# Editing a minibinder against chorismate lyase

The starting design, a 65-residue minibinder, lay with two helices against the N-terminal region of bacterial chorismate lyase.

Target: MPDKPAFLETLKSLYQLFGDTSWPSYRIVPPASVPPPYHRLLVHHEHMTVTMEAFHGGPVRLQVLARRVSDAWYGRKILLLREQCPVQFGIMRIHLELCPPAVRAAILREDTPLGYILIAHNVLRYIEPLAYLQVVPDAALCRWFGLAQPRETYGRIAVIHCNRQPTVELLEVSAPLPLATQ

Starting binder: QLSEDEVVEELLEDQERDQPGVFRDDDDDDDDEDDEDGRRRRRITRREMYEFLRRLYRSYRRAQQ

Predicted structure:
């Protein structure tokens, strides 16, 4: 029987929550085809906030671009910023009933990146990458990244399991990075 | 082996079975389109979602080769 890849349902759910009718150009790539420096940033089982902090040399802060609250789900579009520079765009939806009450409250304050919250509260978690993406930003993402014109970047689709339950669905896109020089 | 159209169509049919009318609400009773952060015009239709997912699945199949 043909399998429906989990990333299709995940990405469908994320975009449907916000009702977007335009989006970046996405192309699924194998993990081995994700080039440096993006491979180090994306091809792992860690939180992107931790990886972004390590790569960019300091903590990142959260900016919420849009949000949607519906029943048990909290959805948001976000930037992670290093100082004033956007370093990542994300779309996520979070099943709030699966979050411990203190974690849920911290998420809803919208002032702290999700990865920092989960780490600080010692949440039993693992990150399941579902797909890796070659990305050409659309007009909106170019504006959010401060790009005068589209530049190729990379991203991933993932699920965070909290207390062994699929709790957070994520699309994560790095800001375009300089390619490695010879 | 199912075509990309058949996989995506089955996914949307399963969703419509679980959530009847999920694609019928356009602009009138939905506050998703009040957010002008990307100059989005209206909520996604079934056709728009279908085309998005079909392109994505096609690239997935090529990556598996």
């Amino acid at each position: 029987m043909p399998d429906k890849p989990a990333f299709l349902e995940t990405l469908k759910s994320l975009y449907q929550l916000f009702g977007d009718t335009s989006w970046p150009s996405y192309r699924i790539v194998p993990p081995a085809s994700v080039p440096p420096p993006y491979h180090r940033l994306l091809v792992h089982h860690e939180h992107m906030t931790v990886t972004m902090e390590a790569f960019h040399g300091g903590p990142v802060r959260l900016q919420v671009l849009a949000r949607r609250v519906s029943d048990a789900w909290y959805g948001r579009k976000i930037l992670l910023l290093r100082e004033q520079c956007p370093v990542q765009f994300g779309i996520m939806r979070i099943h709030l009933e699966l979050c411990p009450p203190a974690v849920r409250a911290a998420i809803l304050r919208e002032d702290t990146p999700l990865g920092y919250i989960l780490i600080a509260h010692n949440v039993l978690r693992y990150i399941e990458p579902l797909a890796y993406l070659q990305v050409v930003p659309d007009a909106a993402l170019c504006r959010w990244f401060g790009l005068a014109q589209p530049r190729e970047t990379y991203g991933r689709i993932a699920v965070i399991h909290c207390n062994r339950q699929p709790t957070v669905e994520l699309l994560e896109v790095s800001a375009p990075l300089p390619l490695a020089t010879q | 082996q199912l075509s990309e159209d058949e996989v995506v169509e089955e996914l949307l049919e399963d969703q419509e079975r679980d959530q009847p009318g999920v694609f019928r609400d356009d602009d009138d009773d939905d506050d998703d389109e009040d957010d002008e952060d990307g100059r989005r015009r209206r909520r996604i239709t079934r056709r728009e979602m279908y085309e998005f997912l079909r392109r994505l699945y096609r690239s997935y199949r090529r990556a598996q080769q």

On the binder's first helix, Leu11 and Gln15 met target Lys12, and Asp14 formed a salt bridge with target Lys4. On the second, Phe52, Leu53, Leu56, Tyr57 and Tyr60 covered a largely hydrophobic patch that included target Phe7, Leu8, Leu11, Trp23 and Ile28.

All structures and outcomes here were predicted, and none was confirmed by experiment. Each mutant carried edits to the binder and was compared with the baseline, the best design up to that point.

## 1. Both helices

With Leu12 to Ile and Ala63 to Lys, the mutant ranked worse. Leu12 had only grazed target Lys12, while Ala63 had rested on target Ile28 and Pro30. A long, charged lysine may suit that nonpolar spot poorly, but no reliable pose emerged to test the idea.

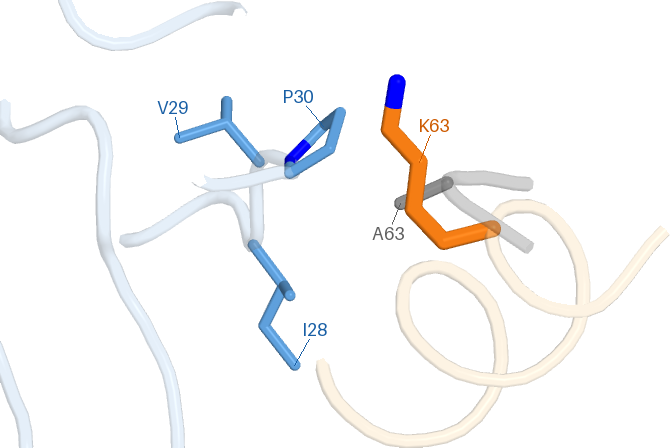
Ala63 to Lys beside target Ile28, Val29 and Pro30, with the old side chain gray, the new one orange and target residues blue. Only one of the repeated predictions is pictured each time, with dashes for its possible hydrogen bonds; a bond that most other predictions lack is treated as absent in the text.

## 2. The first helix and following loop

Leu11 to Asp and Phe23 to Leu left computed binding about level. Leu11 had packed against target Lys4, Leu8, Glu9 and Lys12. In a shifted pose, the aspartate touched target Met1 and paired with Lys4, while binder Asp14 lost its own bridge to that lysine. Position 23 lost a faint touch on target Gln16. The new contacts apparently offset the losses, and the baseline stayed.

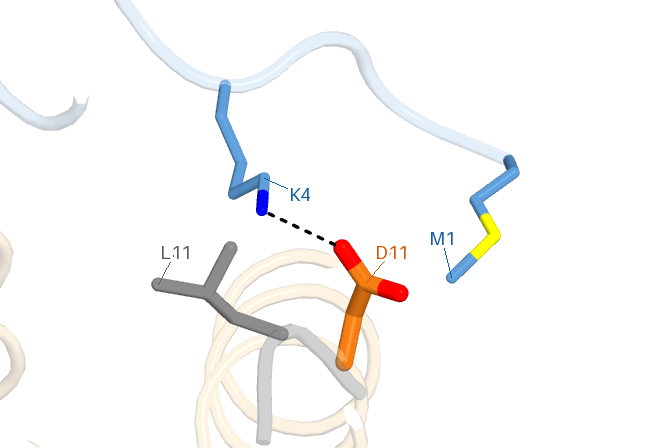
Leu11 to Asp near target Met1 and Lys4, with the old binder laid onto the new pose.

## 3. Along the chain

The mutant combining Glu10 to Arg, Asp31 to Asn, Gly38 to Ile and Tyr57 to Gly scored far below the baseline. No dependable pose was found. Tyr57 had covered target Pro5 and Leu8, and glycine both removes the ring and tends to weaken helices. That makes it a likely suspect, although Arg10 could also have repelled target Lys4.

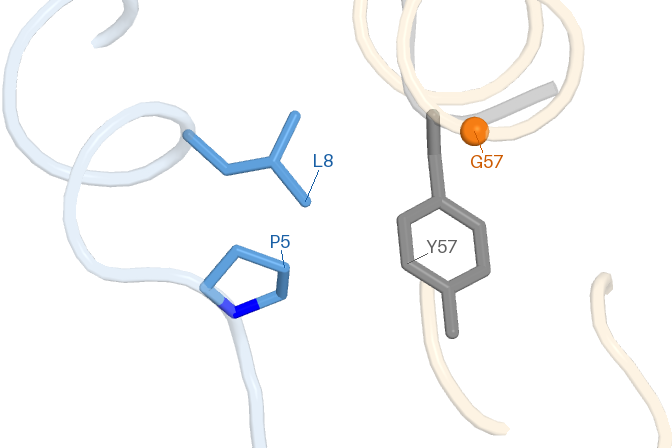
Tyr57 to Gly by target Pro5 and Leu8, with the mutant laid onto the earlier pose.

## 4. The loop before the second helix

Arg43 to Lys ranked about the same and was not kept. The arginine had merely brushed target Gly19 and Thr21. Lysine preserved the charge but made no lasting contact, so little seemed to depend on that touch.

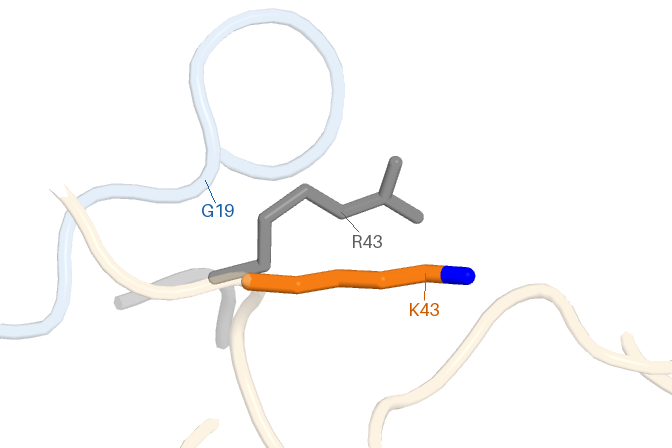
Arg43 to Lys near target Gly19.

## 5. The first strand

After Glu33 to Asp, the modelled interface was essentially unchanged, and the baseline stood. Neither acid held on to the target.

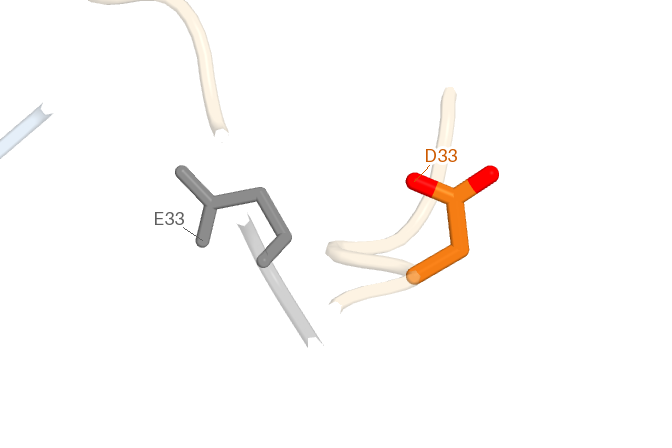
Glu33 to Asp, with the old binder laid onto the new pose and no target residue close enough to draw.

## 6. The loops flanking the first strand

Asp32 to Ala with Asp37 to Trp scored level with the baseline, which was retained. Position 32 stayed clear of the target. Asp37 had skimmed target Leu65 and Trp144, but the large indole found no steady partner.

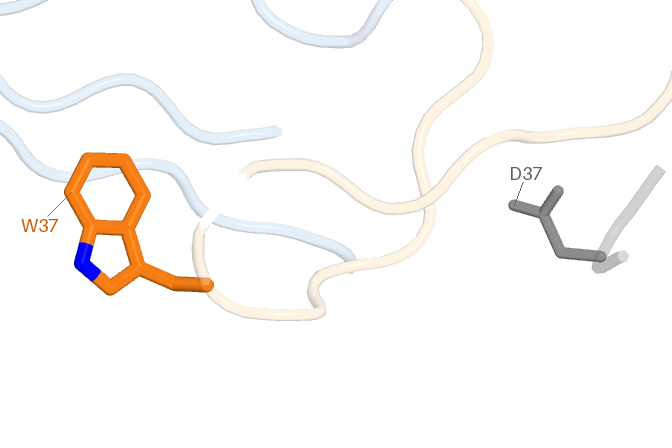
Asp37 to Trp, with the old binder laid onto the new pose and no target residue within drawing range.

## 7. Helices and loops

Computed binding went down with Asp14 to Glu, Val22 to Asn, Arg43 to Asn and Leu53 to Val. Asp14 had bridged to target Lys4 and Leu53 had packed on target Leu8 and Lys12, whereas the loop residues were marginal. Altering the reach of either helix side chain could have hurt, but the pose was too uncertain to tell.

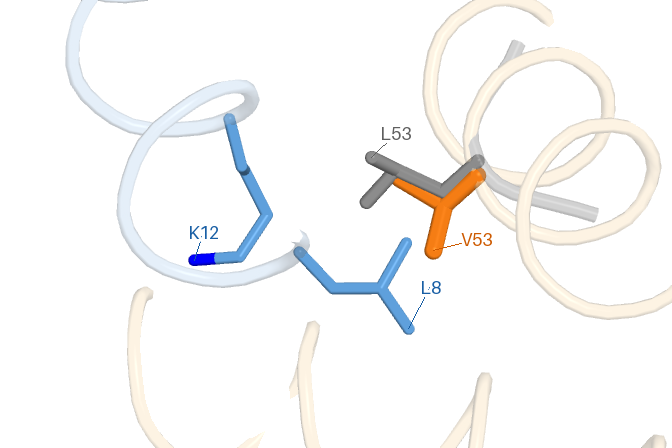
Leu53 to Val beside target Leu8 and Lys12.

## 8. Positions 11 and 63

Leu11 to His and Ala63 to Met produced a mutant that ranked worse. Its pose was unreliable, leaving open whether the earlier packing on target Leu8, Lys12, Ile28 and Pro30 survived. Both mutants that enlarged Ala63 had now fallen behind, suggesting limited room there, though each carried another edit.

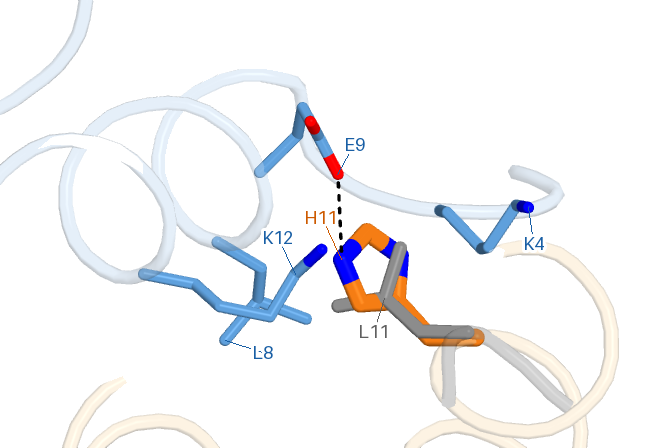
Leu11 to His among target Lys4, Leu8, Glu9 and Lys12.

## 9. The second helix and its approach

With Ile44 to Pro and Leu56 to Val, the modelled interface improved, and this mutant became the baseline. Proline kept the contact with target Thr21 and exchanged Trp23 for Gly19. Valine still reached target Leu8, Leu11 and Ile28, but no longer Phe7. A stiffer loop or a snugger hydrophobic fit might account for the gain, but the edits were not tested separately.

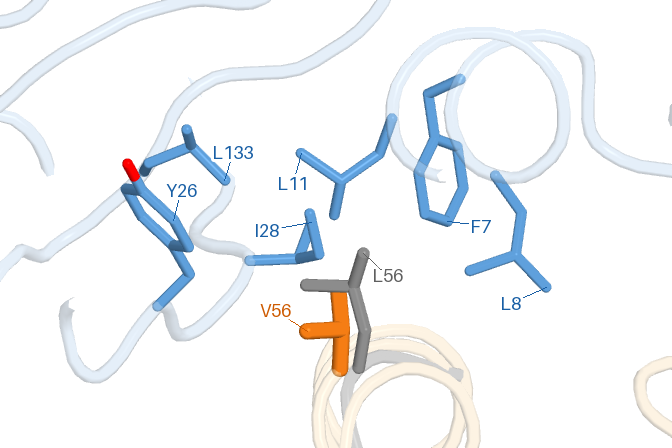
Leu56 to Val amid target Phe7, Leu8, Leu11, Tyr26, Ile28 and Leu133.

## 10. Charged positions

Asp31 to Ala, Arg41 to Phe, Glu48 to Gln and Arg61 to Leu together scored above the baseline, and all were carried forward. Arg41 had hardly reached target Gly19 and Asp20, whereas phenylalanine packed against target Phe18 and Arg68, plausible partners for an aromatic ring. Glu48 had only grazed target Thr21 and Trp23. The neutral glutamine packed on Trp23 and hydrogen-bonded to the backbone of target Asp20. Positions 31 and 61 made no steady contact, so the other two edits offered the likelier explanation.

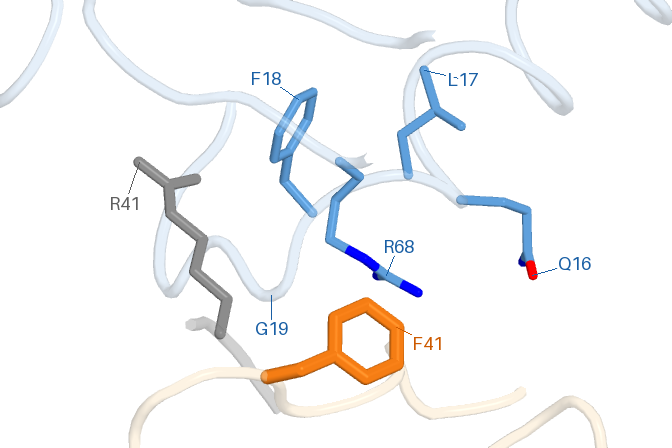
Arg41 to Phe near target Phe18, Gly19 and Arg68, with the old binder laid onto the new pose.

## 11. The loop after the first helix

The modelled interface deteriorated with Val22 to Gln and Phe23 to Thr, so both were dropped. Val22 had by now settled against target Gln16, which its replacement scarcely reached. Position 23 remained marginal, and binder Met49 lost contact with target Trp23. Making the loop more polar may have loosened its packing.

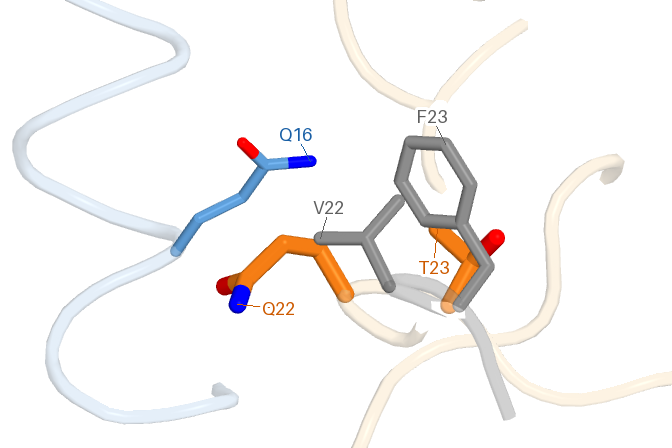
Val22 to Gln and Phe23 to Thr beside target Gln16.

## 12. Position 15

Gln15 to Ala sent computed binding up, giving a new baseline. The glutamine had hydrogen-bonded to target Lys12 and Gln16, which alanine only brushed. However, binder Gln19 now bonded to both the side chain and backbone of target Gln16. The small, helix-friendly alanine perhaps let that neighbour settle in, outweighing some packing lost at binder Met49 and Leu53.

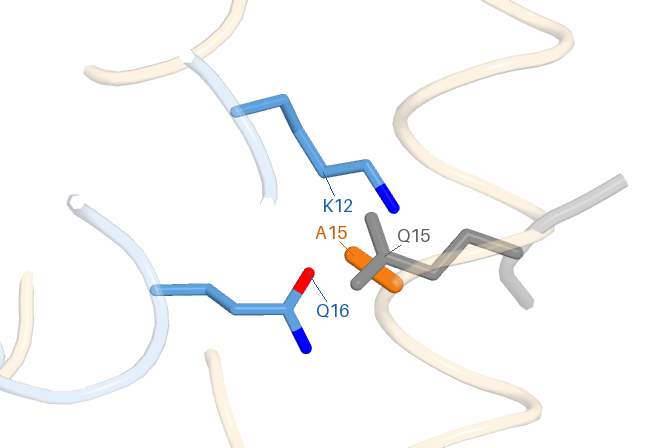
Gln15 to Ala facing target Lys12 and Gln16.

## 13. Across the binder

Asp14 to Gln, Asp35 to Val, Pro44 to Tyr and Phe52 to Met gave a mutant that ranked far worse. The pose moved, and none of the new side chains held a steady contact. Gone were the Asp14 bridge to target Lys4, the Pro44 packing around target Asp20, and the Phe52 contacts with target Leu11, Tyr15, Trp23 and Tyr26. Flexible methionine may have filled that aromatic pocket poorly, but its share of the loss was unknown.

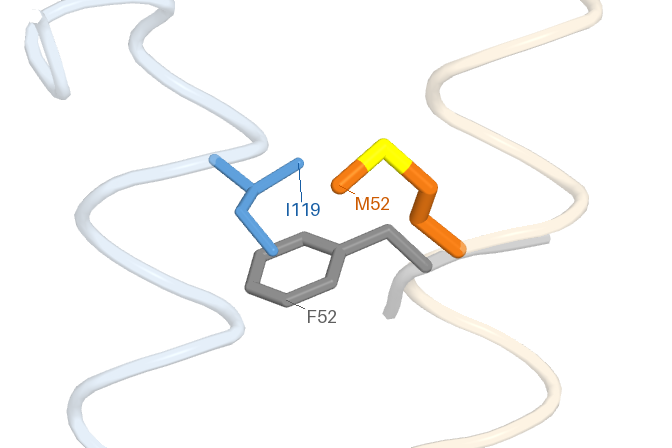
Phe52 to Met near target Ile119, with the old binder laid onto the new pose.

## 14. The loop between the strands

Glu36 to Ala made no real difference to computed binding and was set aside. Neither side chain engaged the target steadily, so the charge appeared dispensable.

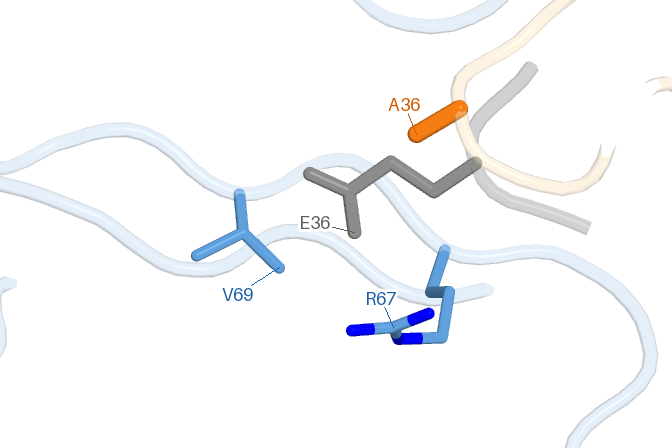
Glu36 to Ala near target Arg67 and Val69.

## 15. Position 10

The Glu10 to Asp mutant scored on a par with the baseline, which remained. Glutamate had lightly touched target Lys4, while aspartate formed a salt bridge with it and packed on target Pro2. Binder Asp14 already paired with that lysine, so another acid may have added little.

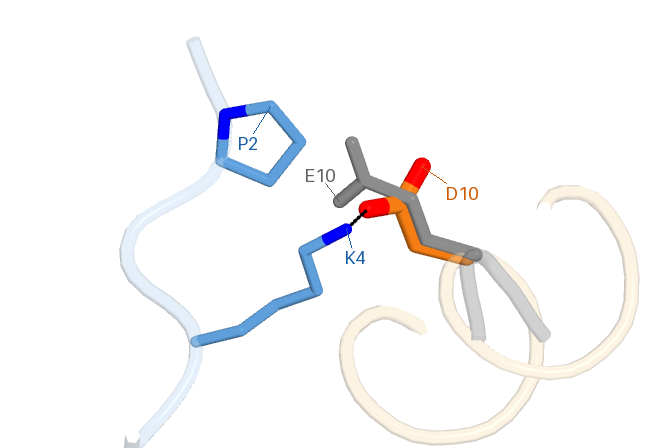
Glu10 to Asp beside target Pro2 and Lys4.

## 16. The N-terminus and second helix

Ser3 to Thr with Glu51 to Asn ranked no better or worse, and neither was adopted. Both positions lacked steady target contacts before and after.

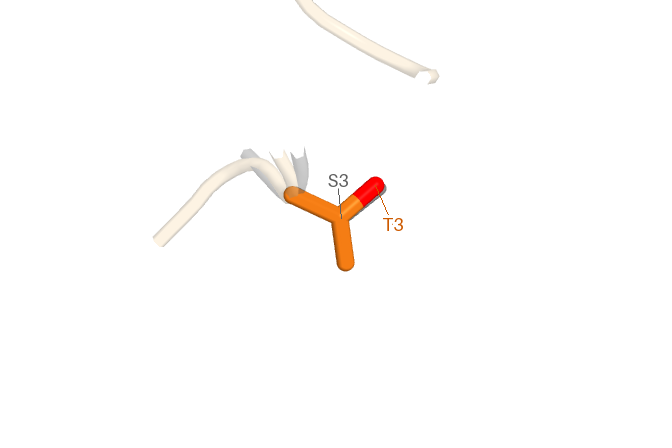
Ser3 to Thr, with no target residue near enough to draw.

## The final design

The best design was mutant 12, which ranked far better than the start and had a confidently predicted interface. It carried Gln15 to Ala, Asp31 to Ala, Arg41 to Phe, Ile44 to Pro, Glu48 to Gln, Leu56 to Val and Arg61 to Leu.

Final binder: QLSEDEVVEELLEDAERDQPGVFRDDDDDDADEDDEDGRRFRRPTRRQMYEFLRRVYRSYLRAQQ

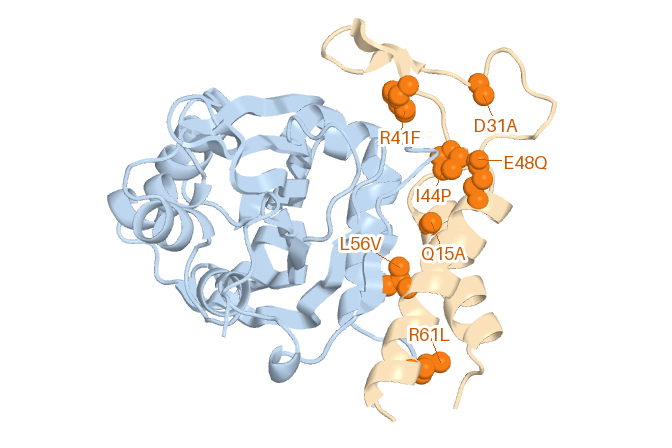
The final complex, with the target pale blue, the binder pale orange and side chains that differ from the start as orange spheres.

## What this target wants

The predictions favored a hydrophobic face on the binder's second helix: aromatic Phe52 against target Tyr15, Trp23 and Tyr26, compact Val56 against target Leu8, Leu11 and Ile28, and Leu53, Tyr57 and Tyr60 alongside. Beside that face, they favored a ring at binder position 41 for target Phe18 and Arg68, proline at 44 and a neutral amide at 48, though these arrived in combinations.

The clearest single preference was for alanine over glutamine at binder position 15, with Gln19 bonding to target Gln16. The favored designs also kept an acid near target Lys4, while adding another brought no predicted benefit.

The models argued against stripping the second helix of its rings, making binder positions 22 and 23 polar, or enlarging Ala63, although each warning came from grouped edits. Changes confined to positions with little target contact generally left predicted binding where it was.